Student: The target is a DUF559 domain-containing protein from Sphingomonas, with this sequence: MLKGNGRSYRRAKRLRREMTLPEVLLWQAVRGRDGEKWRKQHPAGPYILDFYCDAVRLCVEIDGEMHAHGTAPAADARRDAWLAAEGVATLRIPAVEVLNNLDGLVMWIGEVVAERRRDIRGG

The starting antibody Fv, with VH and VL each numbered sequentially, is: VH: EVQLQQSGPELVKPGASVKMSCKASGYIFTYGKMHWVKQKPGQGLEWIGYIDLQIGLTKYNEKFKGKATLTSDKSSSTAYMELSSLASEDSAVYYCARGGPFPYFQYWGQGTLVTVSA VL: NIMMTQSPSSLAVSAGEKVTMSCKSSQSLLETYFGINRLAWYQQKPGQSPKLLIYWASKRESGVPDRFTGSGSGTDFTLTISSVQAEDLAVYYCHQYYSGHTFGGGTKLEIK

Computed backbone of the complex, before any changes:
Amino acid sequence: MLKGNGRSYRRAKRLRREMTLPEVLLWQAVRGRDGEKWRKQHPAGPYILDFYCDAVRLCVEIDGEMHAHGTAPAADARRDAWLAAEGVATLRIPAVEVLNNLDGLVMWIGEVVAERRRDIRGG
Amino acid sequence: EVQLQQSGPELVKPGASVKMSCKASGYIFTYGKMHWVKQKPGQGLEWIGYIDLQIGLTKYNEKFKGKATLTSDKSSSTAYMELSSLASEDSAVYYCARGGPFPYFQYWGQGTLVTVSA
Amino acid sequence: NIMMTQSPSSLAVSAGEKVTMSCKSSQSLLETYFGINRLAWYQQKPGQSPKLLIYWASKRESGVPDRFTGSGSGTDFTLTISSVQAEDLAVYYCHQYYSGHTFGGGTKLEIK
Repeated sequence: MLKGNGRSYRRAKRLRREMTLPEVLLWQAVRGRDGEKWRKQHPAGPYILDFYCDAVRLCVEIDGEMHAHGTAPAADARRDAWLAAEGVATLRIPAVEVLNNLDGLVMWIGEVVAERRRDIRGG
Repeated sequence: EVQLQQSGPELVKPGASVKMSCKASGYIFTYGKMHWVKQKPGQGLEWIGYIDLQIGLTKYNEKFKGKATLTSDKSSSTAYMELSSLASEDSAVYYCARGGPFPYFQYWGQGTLVTVSA
Repeated sequence: NIMMTQSPSSLAVSAGEKVTMSCKSSQSLLETYFGINRLAWYQQKPGQSPKLLIYWASKRESGVPDRFTGSGSGTDFTLTISSVQAEDLAVYYCHQYYSGHTFGGGTKLEIK
């Protein structure tokens, strides 16, 4: 199980109470699907993961609008590399697409979960 | 504006391989998948497979496993398909297509004509 | 694998006439959580790439004229062109994206 530190743990608890609309919609659509347990606002080292499935080591991040972007591309790459070193893949999803095509995003996530399950078990 | 620009036509001999490209612009390359579709002259559309442009995972129609190999290069925003052991039945137009995260194909390349001739 | 059958394989009509073409799947394309059908329609004019017309069985893509209407659910789907224009000369394909990807064989529309 991927673990956070004290600071990320406390921040994760606060963020769970203040989820944005895209976060709420995606959470409601993916939790319990595909027979896997998902976690929201999951602390991982110094980071907070939007959604995390430990069984297939997959993180799903909702990528904000360009002008409301909370991270620079270099910071995203650093975070993704840290997660990759822990065996965790990151799938970034545009926030606007959660609002416009939640069905397609749920399909996309399900496909990635299925492929990773096969790789981990068959690997 | 979203554009998918494919590499030019190929005239190849039986048994050879060909690698074609699909360069994306006007869209964030890593959002979603790049799909590939075959169309023989005067015939319908056949899905070959996709590559997930963020994760690098591929999925193939069983008919094309061993025939097609899908790769991508994020730094050039380009997806590739290699066809191996070419035969006359491989003569077709090959399209790249995508919809970002959508599973239906909102954007299509202009097609790459492959002609296999002895 | 989900099989897709289109009918008729071809038809010819006069400009201004109404056209209806059928697409049938071997199993339901209705996704029950969202209540949407995972079916699309494409238009391919001679010498051109396919162009998306309809997704979710009935939703028109941006820029597609109102004369194009998608309908149906489950296993039976219809594309209707209410008043055919000369520029509608094309082959029309349905596409299931419920499980994998399968195209129908196409319906060729000719204008008399």

Tutor: Every structure and every effect on binding described here comes from computation, not from experiment.

Student: Is the VH I55A variant a stronger or weaker binder than the starting design?

Tutor: Much weaker, by prediction. VH Ile55, in CDR-H2, only grazes target Ala89 and Thr90, yet with alanine there the antibody cannot be placed reliably on the target. Such light contacts hardly explain the loss, though the larger side chain may help support the loop. The starting design remains the parent.

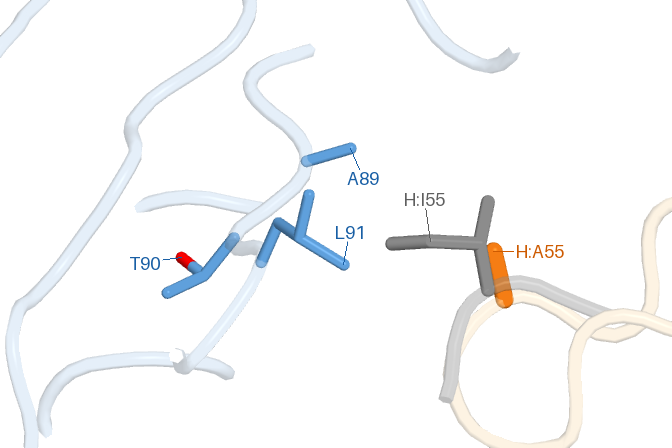
VH I55A overlaid on the parent's pose near target Ala89, Thr90 and Leu91, with the old side chain gray, the new one orange and target residues blue. Throughout, dashed lines are the polar contacts of just the one model drawn; some don't hold up in repeat predictions, and the text doesn't count them.

Student: Does VL F34W confer improved recognition of the target?

Tutor: No, predicted recognition worsens sharply. VL Phe34, in CDR-L1, rests against target Leu102, Asp103 and Val106, whereas the tryptophan variant has no dependable binding arrangement. Both residues are aromatic, so the likely difficulty is fitting the larger double ring against this patch. Phenylalanine stays.

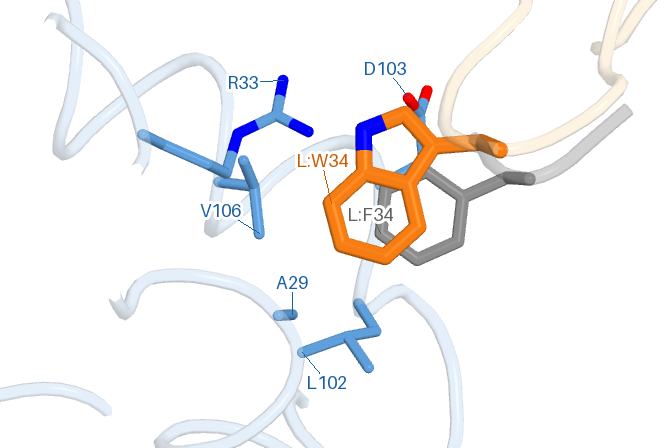
VL F34W superimposed on the parent's pose, beside target Leu102, Asp103 and Val106.

Student: Does VH F102D strengthen how the binder holds onto the target?

Tutor: Yes, it greatly strengthens modelled binding. VH Phe102, in CDR-H3, lies against target Glu97 and Asn101, and the aspartate trades that packing for a hydrogen bond to Asn101. A small polar group that accepts a bond from the asparagine amide plausibly suits this polar spot better than a hydrophobic ring does. This variant becomes the parent.

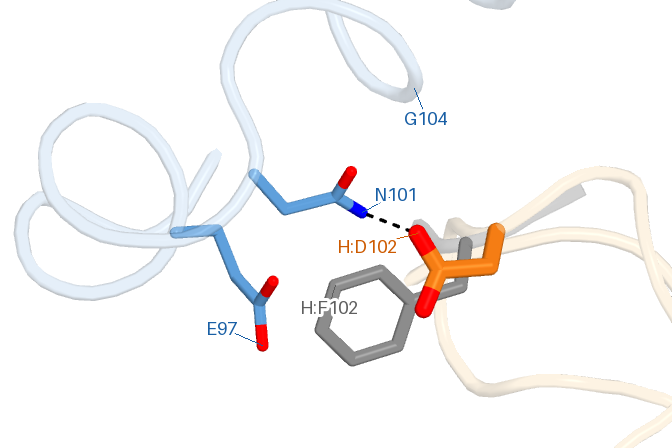
VH F102D with target Glu97, Asn101 and Gly104.

Student: Briefly: VL I36K and binding?

Tutor: No real effect is predicted. VL Ile36, in CDR-L1, sits against target Asp103. Lysine might seem a natural partner for that acid, but it only brushes it and forms no salt bridge. Elsewhere, VH Tyr31 moves its hydrogen bond from target Asp63 to Glu97 and settles against target Glu97 and Trp108, while VH Pro101 loses contact with target Glu97. These changes may offset one another, and the parent is kept.

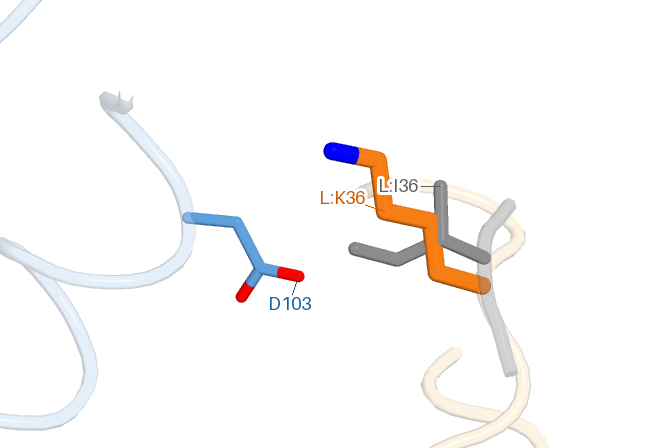
VL I36K next to target Asp103.

Student: Would the VH Y31W variant be preferred over the parent for engaging the target?

Tutor: No, the two are expected to bind about equally. VH Tyr31, in CDR-H1, leans on target Pro94 and hydrogen-bonds to target Asp63. Tryptophan keeps the proline contact and loses the hydrogen bond, which suggests that the bond contributes little and that a bigger ring finds nothing more to grip. The substitution is not carried forward.

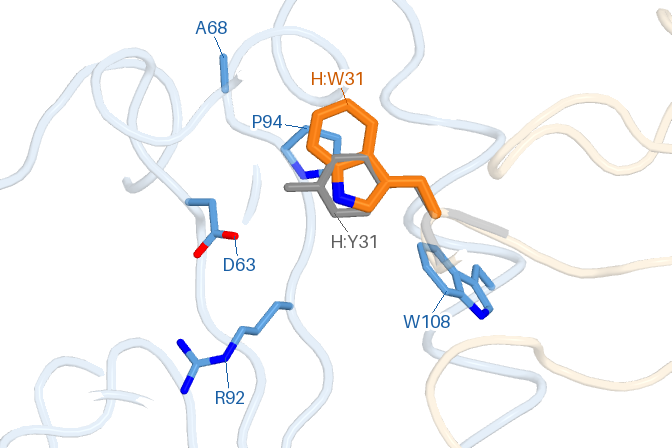
VH Y31W among target Asp63, Arg92, Pro94 and Trp108.

Student: Characterise the effect of VH D52F on binding to the target.

Tutor: Strongly unfavourable: computed binding suffers badly. VH Asp52, in CDR-H2, forms a hydrogen bond with target Trp108, and with phenylalanine no trustworthy complex emerges. Phenylalanine has no oxygen to accept a bond from the tryptophan's ring NH, and it is much bulkier. Either the missing bond or crowding could be responsible. The parent keeps its aspartate.

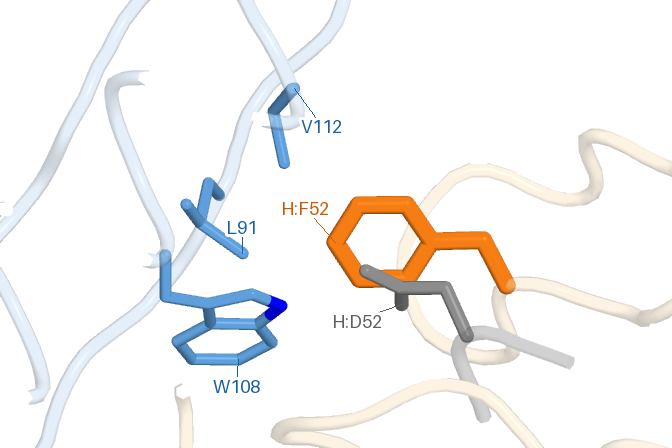
VH D52F with target Leu91, Trp108 and Val112.

Student: Is the VL Y97L variant a stronger or weaker binder than the parent?

Tutor: Far weaker, according to the prediction. VL Tyr97, in CDR-L3, makes only glancing contact with target Met107, and so does leucine. Farther away, VH Lys59 gains contact with target Glu115, VH Tyr31 loses its bond to target Asp63, and VH Pro101 comes away from target Glu97. The local contacts do not explain so large a drop; perhaps the tyrosine braces neighbouring loops. It is retained.

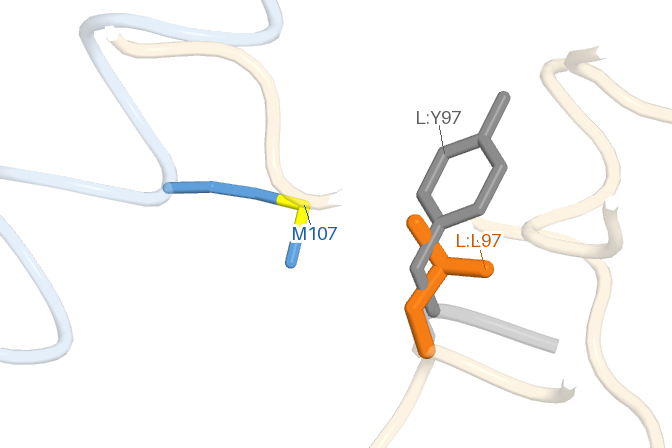
VL Y97L beside target Met107.

Student: Does VH G32D give improved recognition of the target?

Tutor: No, recognition is predicted to be far worse. VH Gly32, in CDR-H1, just reaches target Trp108, and the aspartate variant's position on the target is too uncertain to assign contacts. There may be no room for a charged side chain so near the ring, or the loop may need glycine's backbone freedom. The parent is unchanged.

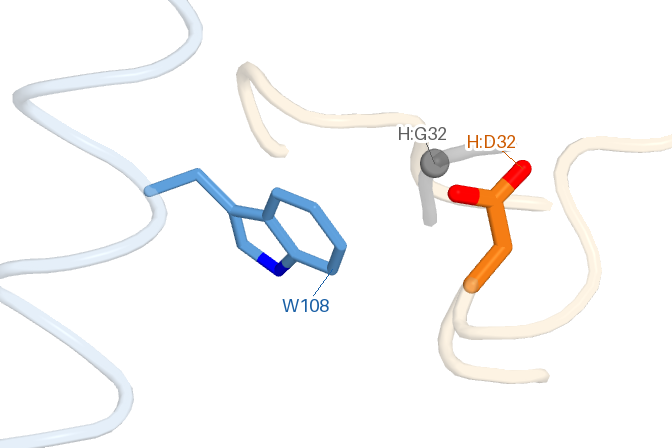
VH G32D near target Trp108.

Student: Does VH Y31L tighten the binder's hold on the target?

Tutor: Yes, it strengthens predicted binding. The tyrosine's hydrogen bond to target Asp63 and contact with Pro94 give way to leucine packing against target Glu97 and Trp108. VH Pro101 also gains contact with target Gly104, while VH Leu57 draws back from target Glu115. Since tryptophan at VH position 31 brings no gain, shape seems to matter more than size, with a compact, branched side chain fitting well beside the target's tryptophan. This variant is the new parent.

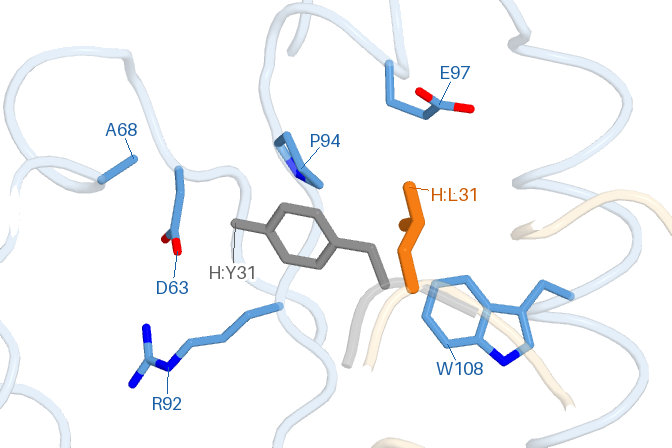
VH Y31L among target Asp63, Pro94, Glu97 and Trp108.

Student: In brief, what does VH I55L do to binding?

Tutor: Essentially nothing, in the model. In the current parent, VH Ile55 packs against target Val112; leucine keeps that contact and adds target Leu91. VH Lys33 gains contact with target Trp108 and VH Leu57 with target Glu115, but VH Lys59 loses its salt bridge to that glutamate and VH Pro101 leaves target Gly104. A hydrophobic side chain of the same size appears to serve equally well here. Isoleucine stays.

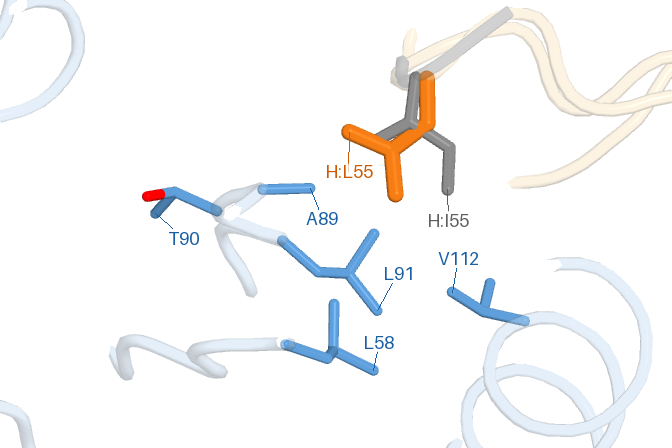
VH I55L with target Ala89, Thr90, Leu91 and Val112.

Student: Would VH L57W be preferred over the parent for engaging the target?

Tutor: No, the parent is predicted to bind better and is kept. VH Leu57, in CDR-H2, skims target Val112, Glu115, Arg116 and Asp119 along a helix. Tryptophan lies more firmly against target Arg116, but the salt bridge from VH Lys59 to target Glu115 disappears, as does the contact of VH Pro101 with target Gly104. VH I55L loses those too without harm, so they are unlikely to be the whole explanation. The bulky ring may simply give too little in return.

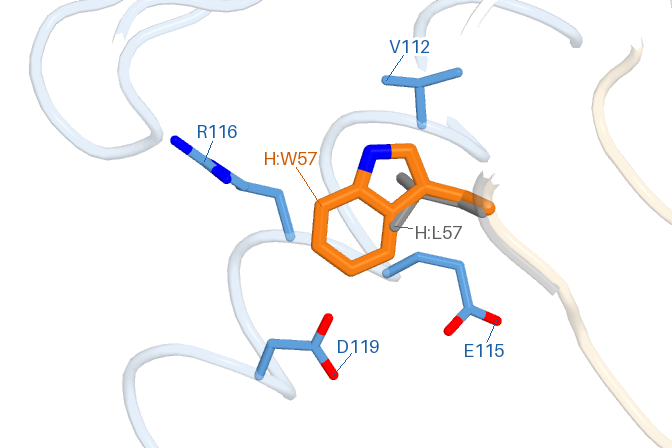
VH L57W alongside target Val112, Glu115, Arg116 and Asp119.

Student: How would you characterise the effect of VH I55Y on binding?

Tutor: Very unfavourable: predicted binding falls steeply. Where VH Ile55 rests on target Val112, tyrosine leaves the model without a credible docking arrangement. With alanine also faring badly and leucine tolerated, the position seems to need a medium-sized aliphatic side chain, and a long, rigid ring with a polar tip probably does not fit. The parent stands.

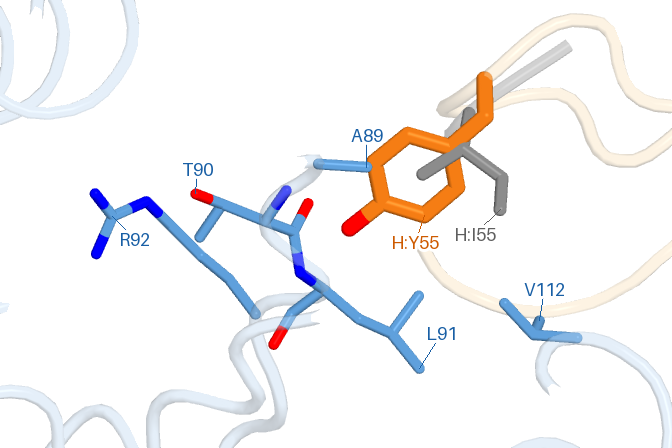
VH I55Y overlaid on the parent's pose, near target Ala89, Leu91, Arg92 and Val112.

Student: Is the VH K33M variant a stronger or weaker binder than the parent?

Tutor: Stronger, as computed. VH Lys33, in CDR-H1, lies against target Glu111 and forms a salt bridge with it. Methionine gives up the charge, keeps the packing and also contacts target Trp108. Meanwhile VH Tyr50 gains a hydrogen bond to target Glu111, and VH Ile55 and Leu57 gain contact with target Ala89 and Glu115, respectively. The bridge from VH Lys59 to target Glu115 is lost, along with the contact of VL Ile36 with target Asp103.

A reasonable reading is that flexible, nonpolar methionine suits the neighbouring tryptophan, while the glutamate finds other polar partners. This variant takes over as the parent.

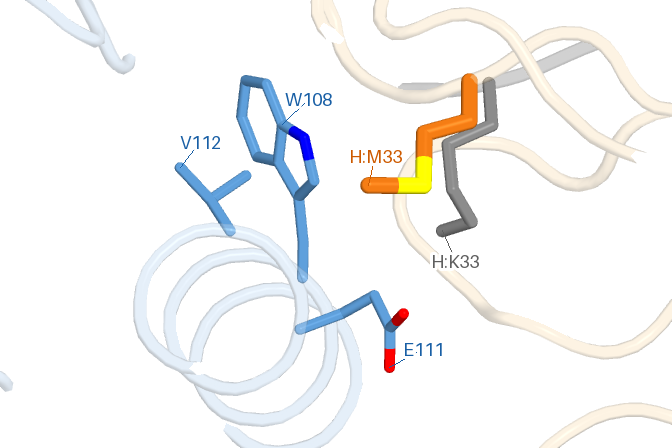
VH K33M with target Trp108, Glu111 and Val112.

Student: Does VL R38S confer improved recognition of the target?

Tutor: No, modelled recognition is about the same. VL Arg38, in CDR-L1, forms a salt bridge with target Asp103 and lies against target Met107, but it is also close to the positive charge of target Arg33. Serine removes both the attraction and the repulsion, and hardly reaches the methionine. VL Trp56 picks up contact with target Met107, and VH Asp102 is no longer close to the like-charged target Asp103. Gains and losses apparently balance, and the arginine is kept.

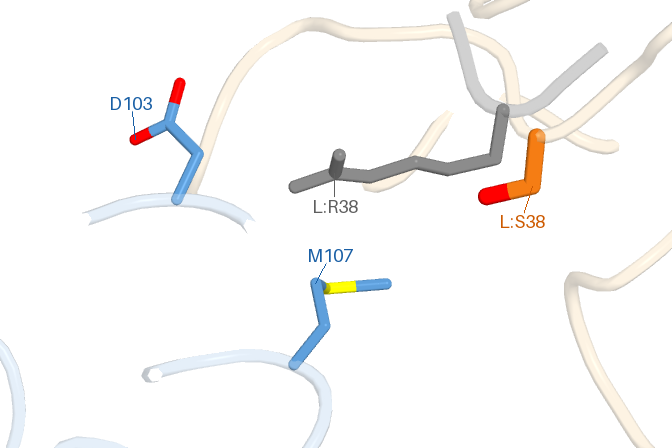
VL R38S beside target Asp103 and Met107.

Student: Does VH Q54V strengthen the binder's grip on the target?

Tutor: No, binding is expected to weaken. VH Gln54, in CDR-H2, contacts target Leu91, Arg92 and Trp108 and hydrogen-bonds to the backbone of Arg92, in a strand. Valine still meets the leucine and tryptophan but loses the arginine contact and the bond. Nearby packing also loosens: VH Asp52 on target Trp108, VH Ile55 on target Leu91, and VH Leu57 on target Val112. VL Ile36 regains target Asp103, evidently without making up the difference. The glutamine's long, polar side chain probably anchors the loop, and it stays.

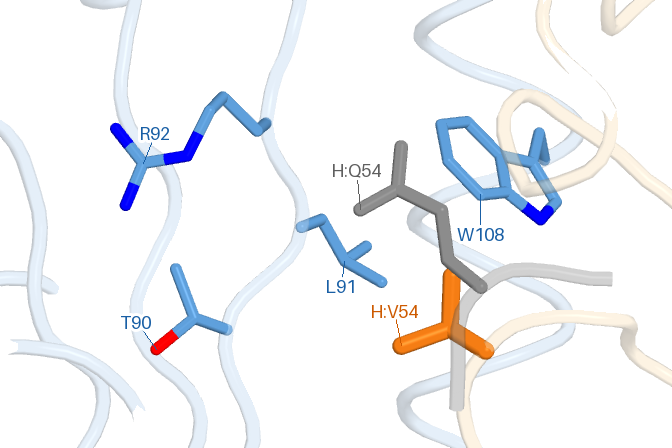
VH Q54V with target Thr90, Leu91, Arg92 and Trp108.

Student: Which design comes out best overall?

Tutor: The one carrying VH Y31L+K33M+F102D, with VL unchanged. It is predicted to bind far better than the starting design, and its interface is modelled with confidence. Its sequence is: VH: EVQLQQSGPELVKPGASVKMSCKASGYIFTLGMMHWVKQKPGQGLEWIGYIDLQIGLTKYNEKFKGKATLTSDKSSSTAYMELSSLASEDSAVYYCARGGPDPYFQYWGQGTLVTVSA VL: NIMMTQSPSSLAVSAGEKVTMSCKSSQSLLETYFGINRLAWYQQKPGQSPKLLIYWASKRESGVPDRFTGSGSGTDFTLTISSVQAEDLAVYYCHQYYSGHTFGGGTKLEIK

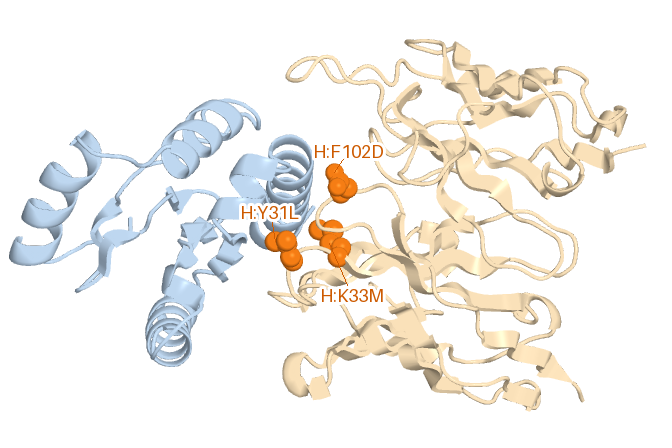
The whole final complex, with the target pale blue, the binder pale orange and the side chains of VH Y31L+K33M+F102D as orange spheres.

Student: What does this target want from a binder?

Tutor: The predictions favour close, nonpolar packing around target Trp108, supplied by VH Leu31, Met33 and Pro101, together with a hydrogen bond from VH Asp52 and a glycine at VH position 32. Beside that, they favour isoleucine or leucine at VH position 55, and a glutamine at VH position 54 that can reach the backbone of target Arg92.

Polar spots are met by polar partners: VH Asp102 for target Asn101 and, though untested by substitution, VH Tyr50 and Lys59 for target Glu111 and VL Glu31 for target Arg33. VL Phe34, against target Val106, is worth keeping, as is VL Tyr97 despite its minimal contact.

The predictions argue against large aromatics at VH positions 52, 55 and 57, tryptophan at VL position 34, aspartate at VH position 32, and shorter side chains at VH positions 54 and 55. They also give little reward for charge pairing alone: lysine at VL position 36 adds nothing, the salt bridge of VL Arg38 is dispensable, and at VH position 33 a well-packed methionine is favoured over a salt-bridged lysine.